Mutating a minibinder against an ABM domain-containing protein

Target, an ABM domain-containing protein: MITEIATLRIDSAKSAEFEAAVAAAATYFKADAGCHGMSLEKVIEDPGVYNLRVLWETVEAHTVGFRGSDNFQQWRALAGPFFIEPPKVVHCETVGNYF

Starting binder: QNNFYMSLEVKNAIIFLDAAFESYKRNPGELERIIRIYVNILENFDAEDLEEGLKVIEKFDEEERKLMRKILEKAIKRVKKKQ

This is the structural model for those sequences.
Amino acid sequence: MITEIATLRIDSAKSAEFEAAVAAAATYFKADAGCHGMSLEKVIEDPGVYNLRVLWETVEAHTVGFRGSDNFQQWRALAGPFFIEPPKVVHCETVGNYF
Amino acid sequence: QNNFYMSLEVKNAIIFLDAAFESYKRNPGELERIIRIYVNILENFDAEDLEEGLKVIEKFDEEERKLMRKILEKAIKRVKKKQ
Repeated sequence: MITEIATLRIDSAKSAEFEAAVAAAATYFKADAGCHGMSLEKVIEDPGVYNLRVLWETVEAHTVGFRGSDNFQQWRALAGPFFIEPPKVVHCETVGNYF
Repeated sequence: QNNFYMSLEVKNAIIFLDAAFESYKRNPGELERIIRIYVNILENFDAEDLEEGLKVIEKFDEEERKLMRKILEKAIKRVKKKQ
């Protein structure tokens, strides 16, 4: 298991609509066999910035499997119009669960 | 012939309408907020695509179709008012 963290910037005036679009698109992540969790975090200090956190089996489950799928195209169709710049993506491994 | 094939835009409108009903099921007390949000999303669609959506939703159960129609009709009214 690894965690994708995608930093997304949108027009903060459209936050409710963006959050609704991400919720609608969650089914496309859930349908991907390599995906095991998805959440959206709004950055409190910088309105219009969000972190999308996705649990993948491997980096390749995200970057090859999901991104090469029709499910990715549907995600992009629903959420992509809100992005005012390209998503910034990193992949993380858990080094500890402390409590 | 274009009406024979559902466009991506009509498919996306239906996906949003289904999500609106799912949101209503989870939070029935939020109905007016849910309607407002999804009307705001759909007002960016063309009126022709939204009107095609009215035909497509006829296949849904009465309970779901009722909410979907309300959202679509409000969005169509806004889009036509802007023109």

All structures and outcomes below come from a structural model and are plausible but untested predictions.

Problem. What does N44R, in the starting binder's second helix, do to predicted binding?

Solution. Predicted binding is greatly improved. N44 has no stable contact with the target, whereas the longer arginine reaches target P81, and binder N12 gains a hydrogen bond to target Q74. The extra reach may help seat the binder. This design becomes the running best.

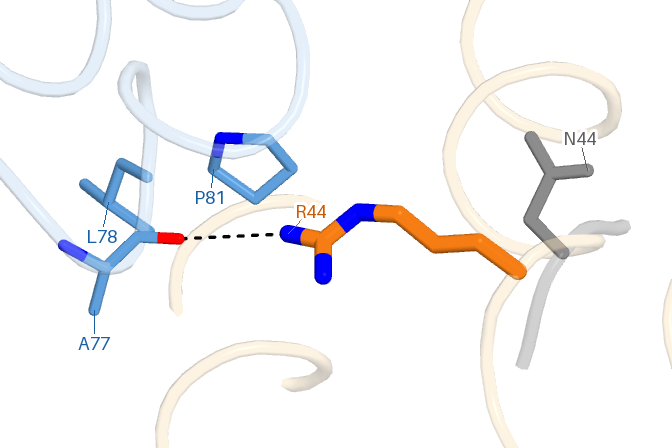
Binder N44R near target A77, L78 and P81, with the old side chain gray, the new one orange and target residues blue. Each close-up shows one of several predicted models, with close polar atoms joined by dashes; a bond that most other predictions lack is treated as absent in the text.

Problem. How does the running best respond to F16L/Y38F, one mutation in each of the first two helices?

Solution. Computed binding goes up. The smaller L16 keeps target L78 but gives up A21 and A24, while F38 rests on target A20 as the tyrosine did. Binder I15 leaves target L78, but binder L8 now lies against target Q73 and Q74 and hydrogen-bonds to Q74 through its backbone. Less bulk may let the first helix settle differently, though neither mutation can be credited alone. Both are carried forward.

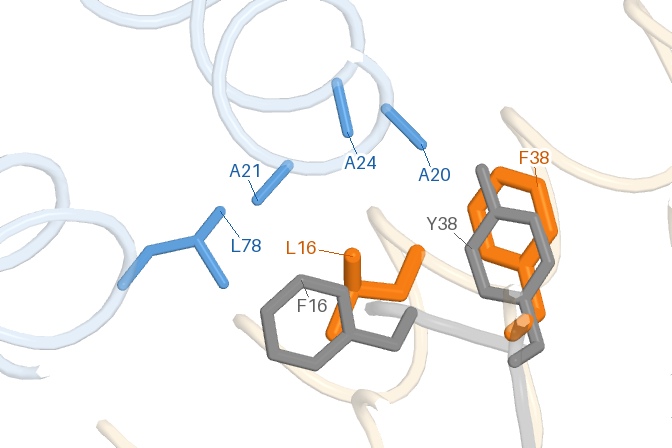
Binder F16L/Y38F with target A20, A21, A24 and L78.

Problem. What follows from K11G/A19L in the first helix?

Solution. The variant is predicted to bind far worse. K11 lies against target Q74, whereas glycine only grazes Q74 and Y28. L19 adds target A23 to its A24 contact, and binder L16 gains A24, but binder I41 loses target A21. Glycine may loosen the helix, or leucine may crowd a close fit. Neither is kept.

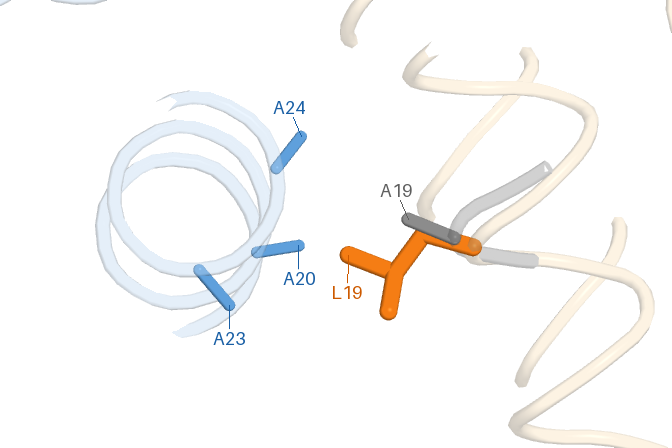
Binder A19L with target A20, A23 and A24.

Problem. E9D shortens an acidic side chain in the first helix. What is the effect?

Solution. Predicted binding is reduced. E9 only brushes target A77, and aspartate makes no lasting contact. Binder L8 also loses its backbone hydrogen bond to target Q74, and binder I15 leaves target Y28. The effect seems indirect, since position 9 has so little contact to lose. E9 stays.

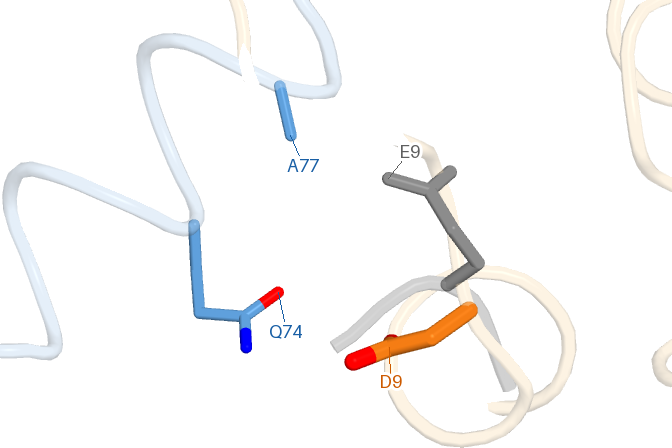
Binder E9D with target Q74 and A77.

Problem. How does L8F/N12Q, also in the first helix, compare with the running best?

Solution. It is expected to reduce affinity. F8 covers target Q73, Q74 and A77 as leucine does, but lacks the backbone hydrogen bond to Q74. N12 hydrogen-bonds to target Y28 and to both the side chain and backbone of Q74. Q12 keeps only the bond to the Q74 side chain, while touching A77 and L78. Binder R44 gains bonds to the backbone of target A77 and L78, apparently without compensating. The pair is discarded.

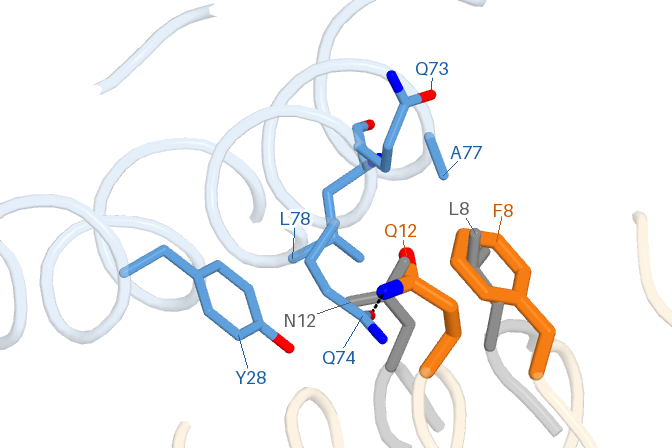
Binder L8F/N12Q with target Y28, Q73, Q74, A77 and L78.

Problem. What happens when K11E reverses a charge on the first helix?

Solution. Computed binding goes down sharply. Glutamate loses the lysine's contact with target Q74, and binder L8 loses target Q73. Lysine's long chain or positive charge may suit this spot, which would also fit the earlier glycine variant. K11 is retained.

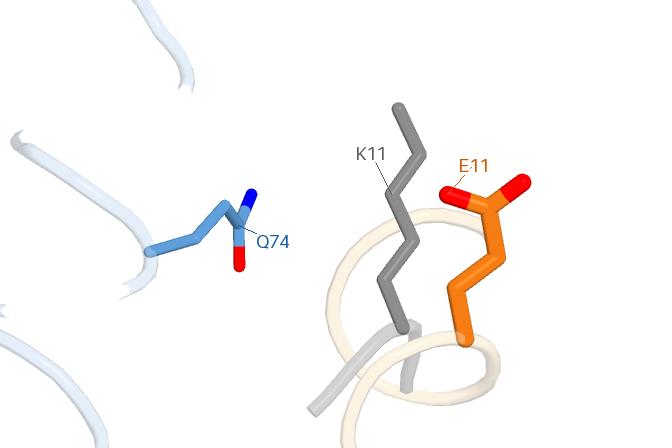
Binder K11E with target Q74.

Problem. L16I/I41L exchanges isomers in the first two helices. How does it fare?

Solution. It is predicted to be strongly deleterious. I16 still touches target L78, but L41 trades target E17 for A20 and F82 while keeping A21. Binder R44 gains backbone bonds to target A77 and L78, yet binder N12 loses its bond to the Q74 backbone and binder L8 leaves target Q73. Size is unchanged, so branching probably matters at one or both positions. The running best stands.

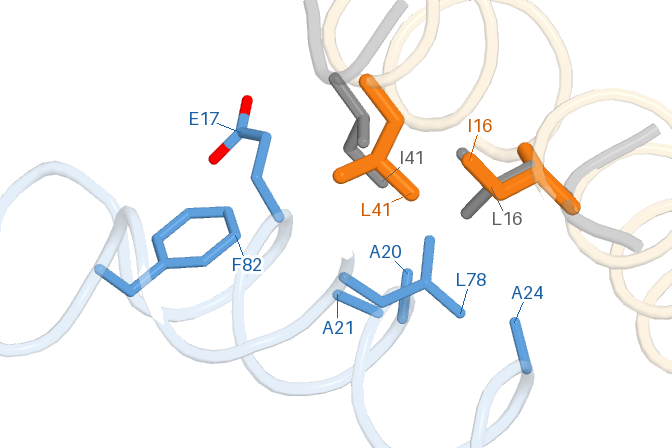
Binder L16I/I41L with target E17, A20, A21, A24, L78 and F82.

Problem. What is the outcome of N12T/I15L in the first helix?

Solution. Predicted binding is greatly reduced. T12 still touches target L78 but makes none of asparagine's hydrogen bonds, perhaps because it is too short. L15 keeps target T27 and Y28 but loses A24. Binder L8 loses its bond to target Q74 and binder I41 leaves target A21, although binder R44 again bonds to the target backbone. The lost polar network is a likely cause, but this pair cannot isolate it. Both mutations are dropped.

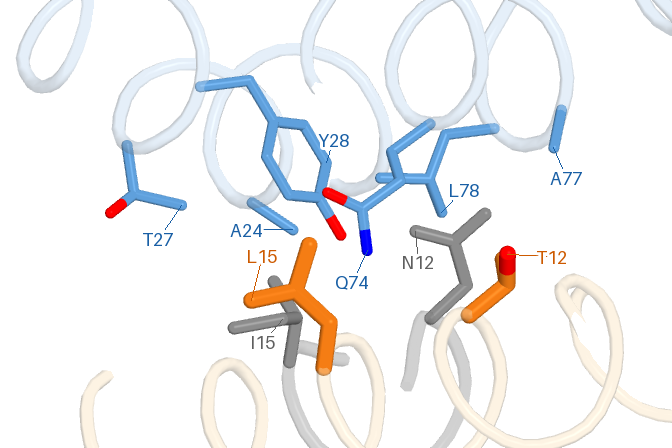
Binder N12T/I15L with target A24, T27, Y28, Q74, A77 and L78.

Problem. What does a polar ring do at the same position, in N12H?

Solution. The variant is predicted to bind much worse. Histidine hydrogen-bonds to target Q74 and touches L78, but misses Y28 and the Q74 backbone. Binder L8 loses target Q73 and its bond to Q74, and binder I15 loses Y28. A new bond from binder R44 to the target A77 backbone is apparently no substitute. The ring seems unable to copy asparagine's geometry, and N12 stays.

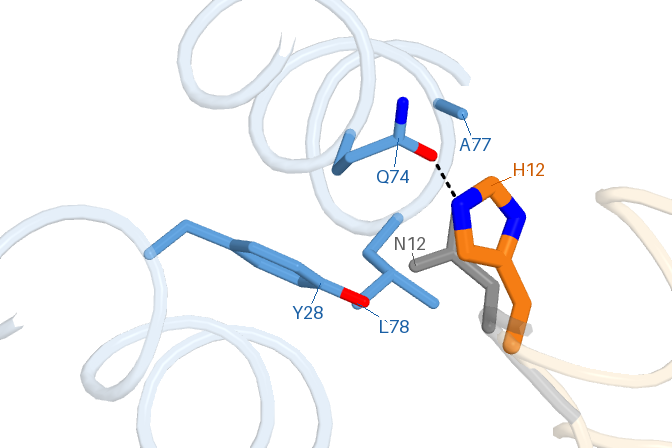
Binder N12H with target Y28, Q74, A77 and L78.

Problem. How does L16W/I41K, spanning the first two helices, affect the running best?

Solution. Computed binding falls steeply. The model finds no reliable placement for the binder, so new contacts cannot be read. In the running best, L16 meets target L78 and I41 meets target E17 and A21. Tryptophan may be too large, or lysine too polar for a mostly alanine surface, despite the nearby acid. Neither is adopted.

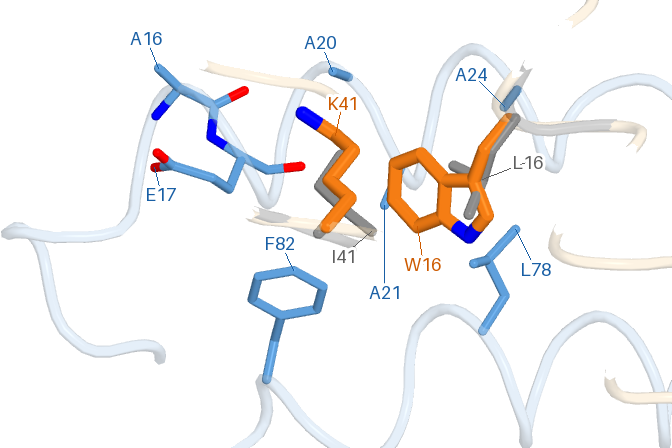
Binder L16W/I41K laid onto the earlier design's pose, with target A16, E17, A20, A21, A24, L78 and F82.

Problem. What does N12Q do on its own?

Solution. It is expected to reduce affinity greatly. Glutamine bonds to both the side chain and backbone of target Q74, but not to Y28. Binder L8 loses target Q73 and its bond to Q74, while binder R44 gains a bond to the target L78 backbone. Every replacement of N12 so far loses the Y28 bond and comes with loss of the bond from position 8, suggesting that asparagine's exact length matters. The running best is unchanged.

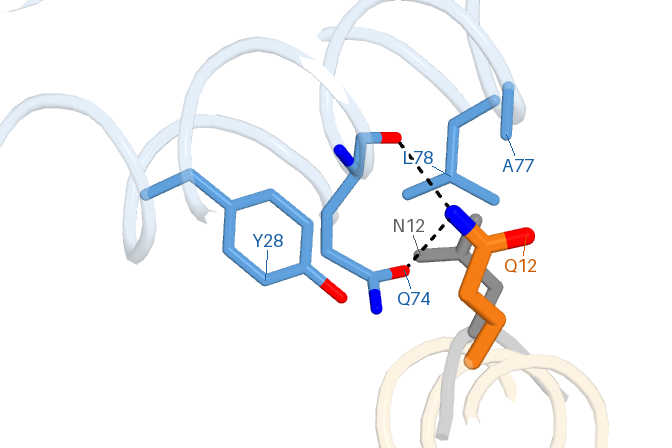
Binder N12Q with target Y28, Q74, A77 and L78.

Problem. I15W/R44F puts an aromatic ring on each of the first two helices. What results?

Solution. The pair is predicted to be highly deleterious. No trustworthy bound arrangement emerges. In the running best, I15 lies against target A24, T27 and Y28, and R44 touches target F82. Tryptophan may not fit, or phenylalanine may be a poor stand-in for flexible arginine. The pair is set aside.

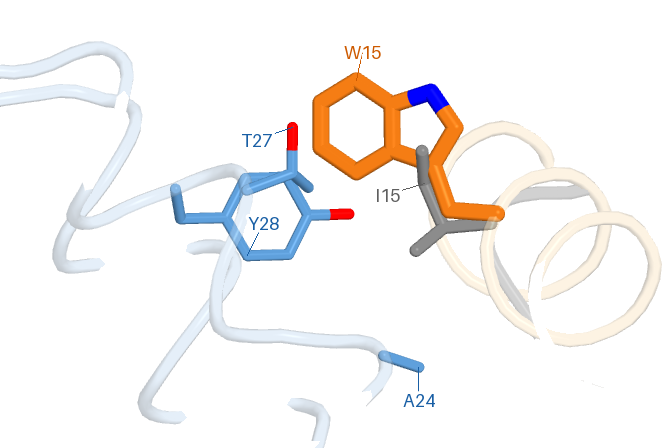
Binder I15W laid onto the earlier design's pose, with target A24, T27 and Y28.

Problem. What does L8P/I15A in the first helix do?

Solution. Predicted binding is improved. P8 gives up leucine's packing on target Q73, Q74 and A77 but preserves the backbone hydrogen bond to Q74. A15 keeps only target A24, which binder L16 now also reaches. The contacts alone do not explain the gain. Proline may steady the start of the helix, or alanine may allow a closer approach. This becomes the running best.

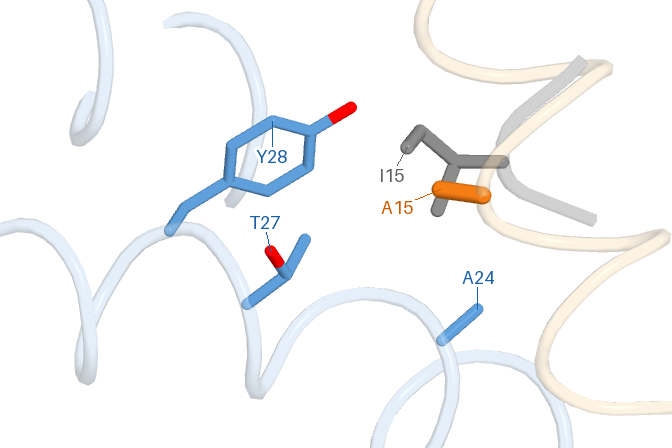
Binder I15A with target A24, T27 and Y28.

Problem. How does E9P/I37V, one mutation in each of the first two helices, compare?

Solution. Predicted binding is essentially unchanged. Neither E9 nor P9 has a persistent target contact in this design, and V37 rests on target A16 and E17 just as isoleucine does. The contacts are preserved, consistent with a neutral result. The running best stays as it is.

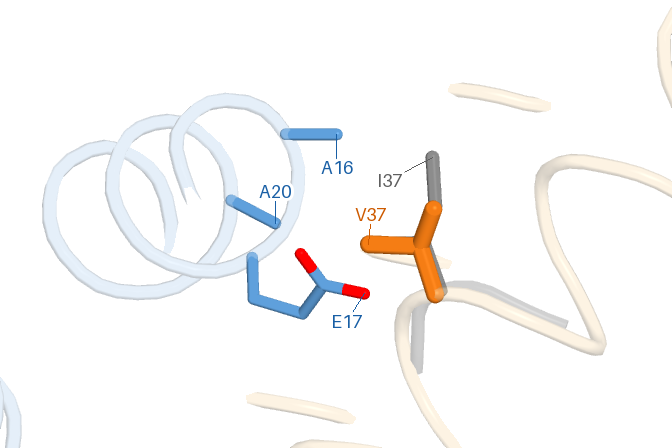
Binder I37V with target A16, E17 and A20.

Problem. What is the effect of R44L in the second helix?

Solution. Computed binding drops heavily. R44 here sits near target K14, a like charge, so removing it might seem helpful. But leucine finds no stable contact, the binder shifts, and binder N12 loses its packing on target Y28 and its bond to the Q74 backbone. As with the original asparagine, a shorter, uncharged side chain seems unable to do arginine's job. R44 is kept.

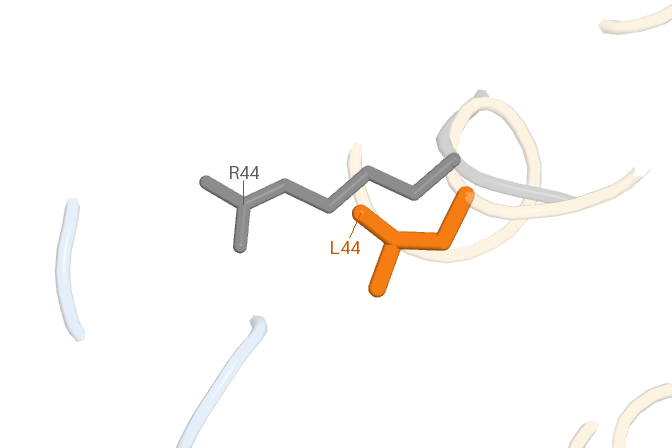
Binder R44L, with the old binder laid onto the new pose and no target residue close enough to be drawn.

Problem. How does P8H/I37Y, in the first and second helices, fare?

Solution. It is predicted to bind far worse. The model cannot place this variant with confidence. In the running best, the P8 backbone bonds to target Q74 and I37 fits against target A16 and E17. Histidine may disturb the former or tyrosine may crowd the latter, and the trial cannot tell which. Neither is carried forward.

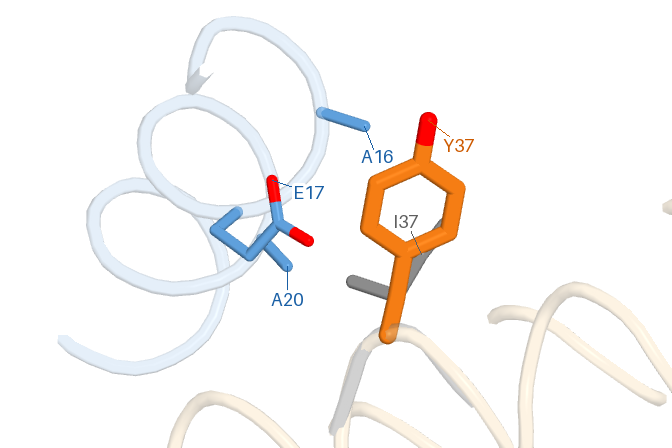
Binder I37Y laid onto the earlier design's pose, with target A16, E17 and A20.

The best design overall comes from the L8P/I15A trial and carries L8P/I15A/F16L/Y38F/N44R. It has a confidently modelled interface and is predicted to bind far better than the starting binder.

Final binder: QNNFYMSPEVKNAIALLDAAFESYKRNPGELERIIRIFVNILERFDAEDLEEGLKVIEKFDEEERKLMRKILEKAIKRVKKKQ

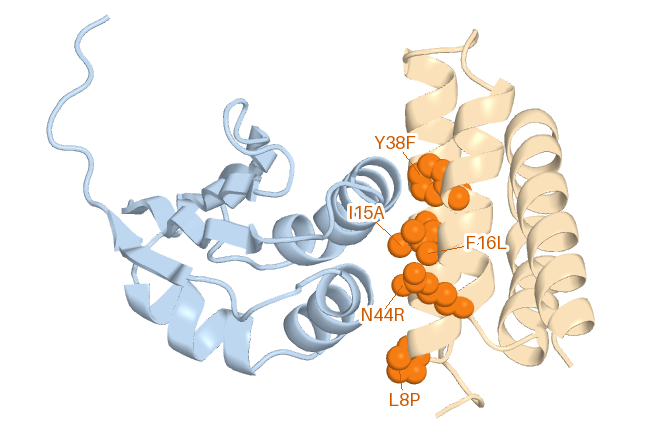
The final complex, with the target pale blue, the binder pale orange and side chains that differ from the start as orange spheres.

Against this target, the predictions favor a precise polar anchor beside compact nonpolar packing. The anchor is binder N12, bonded to target Y28 and Q74, supported by the backbone bond from binder P8 to Q74. Binder A15, L16 and A19 supply small or medium side chains against target A24, with L16 also on L78. On the second helix, binder I37, F38 and I41 cover target A16, E17 and A20, and binder N40, never varied, hydrogen-bonds to E17. Valine appears tolerable at binder position 37. The predictions also favor arginine at 44 and lysine over glutamate at 11, although the final contacts explain neither well.

They disfavor replacing N12, even with glutamine, and placing leucine at 44 or aspartate at 9. Large rings at 15, 16 or 37, leucine at 19, and leucine or lysine at 41 also look risky, though each was tried only alongside another mutation.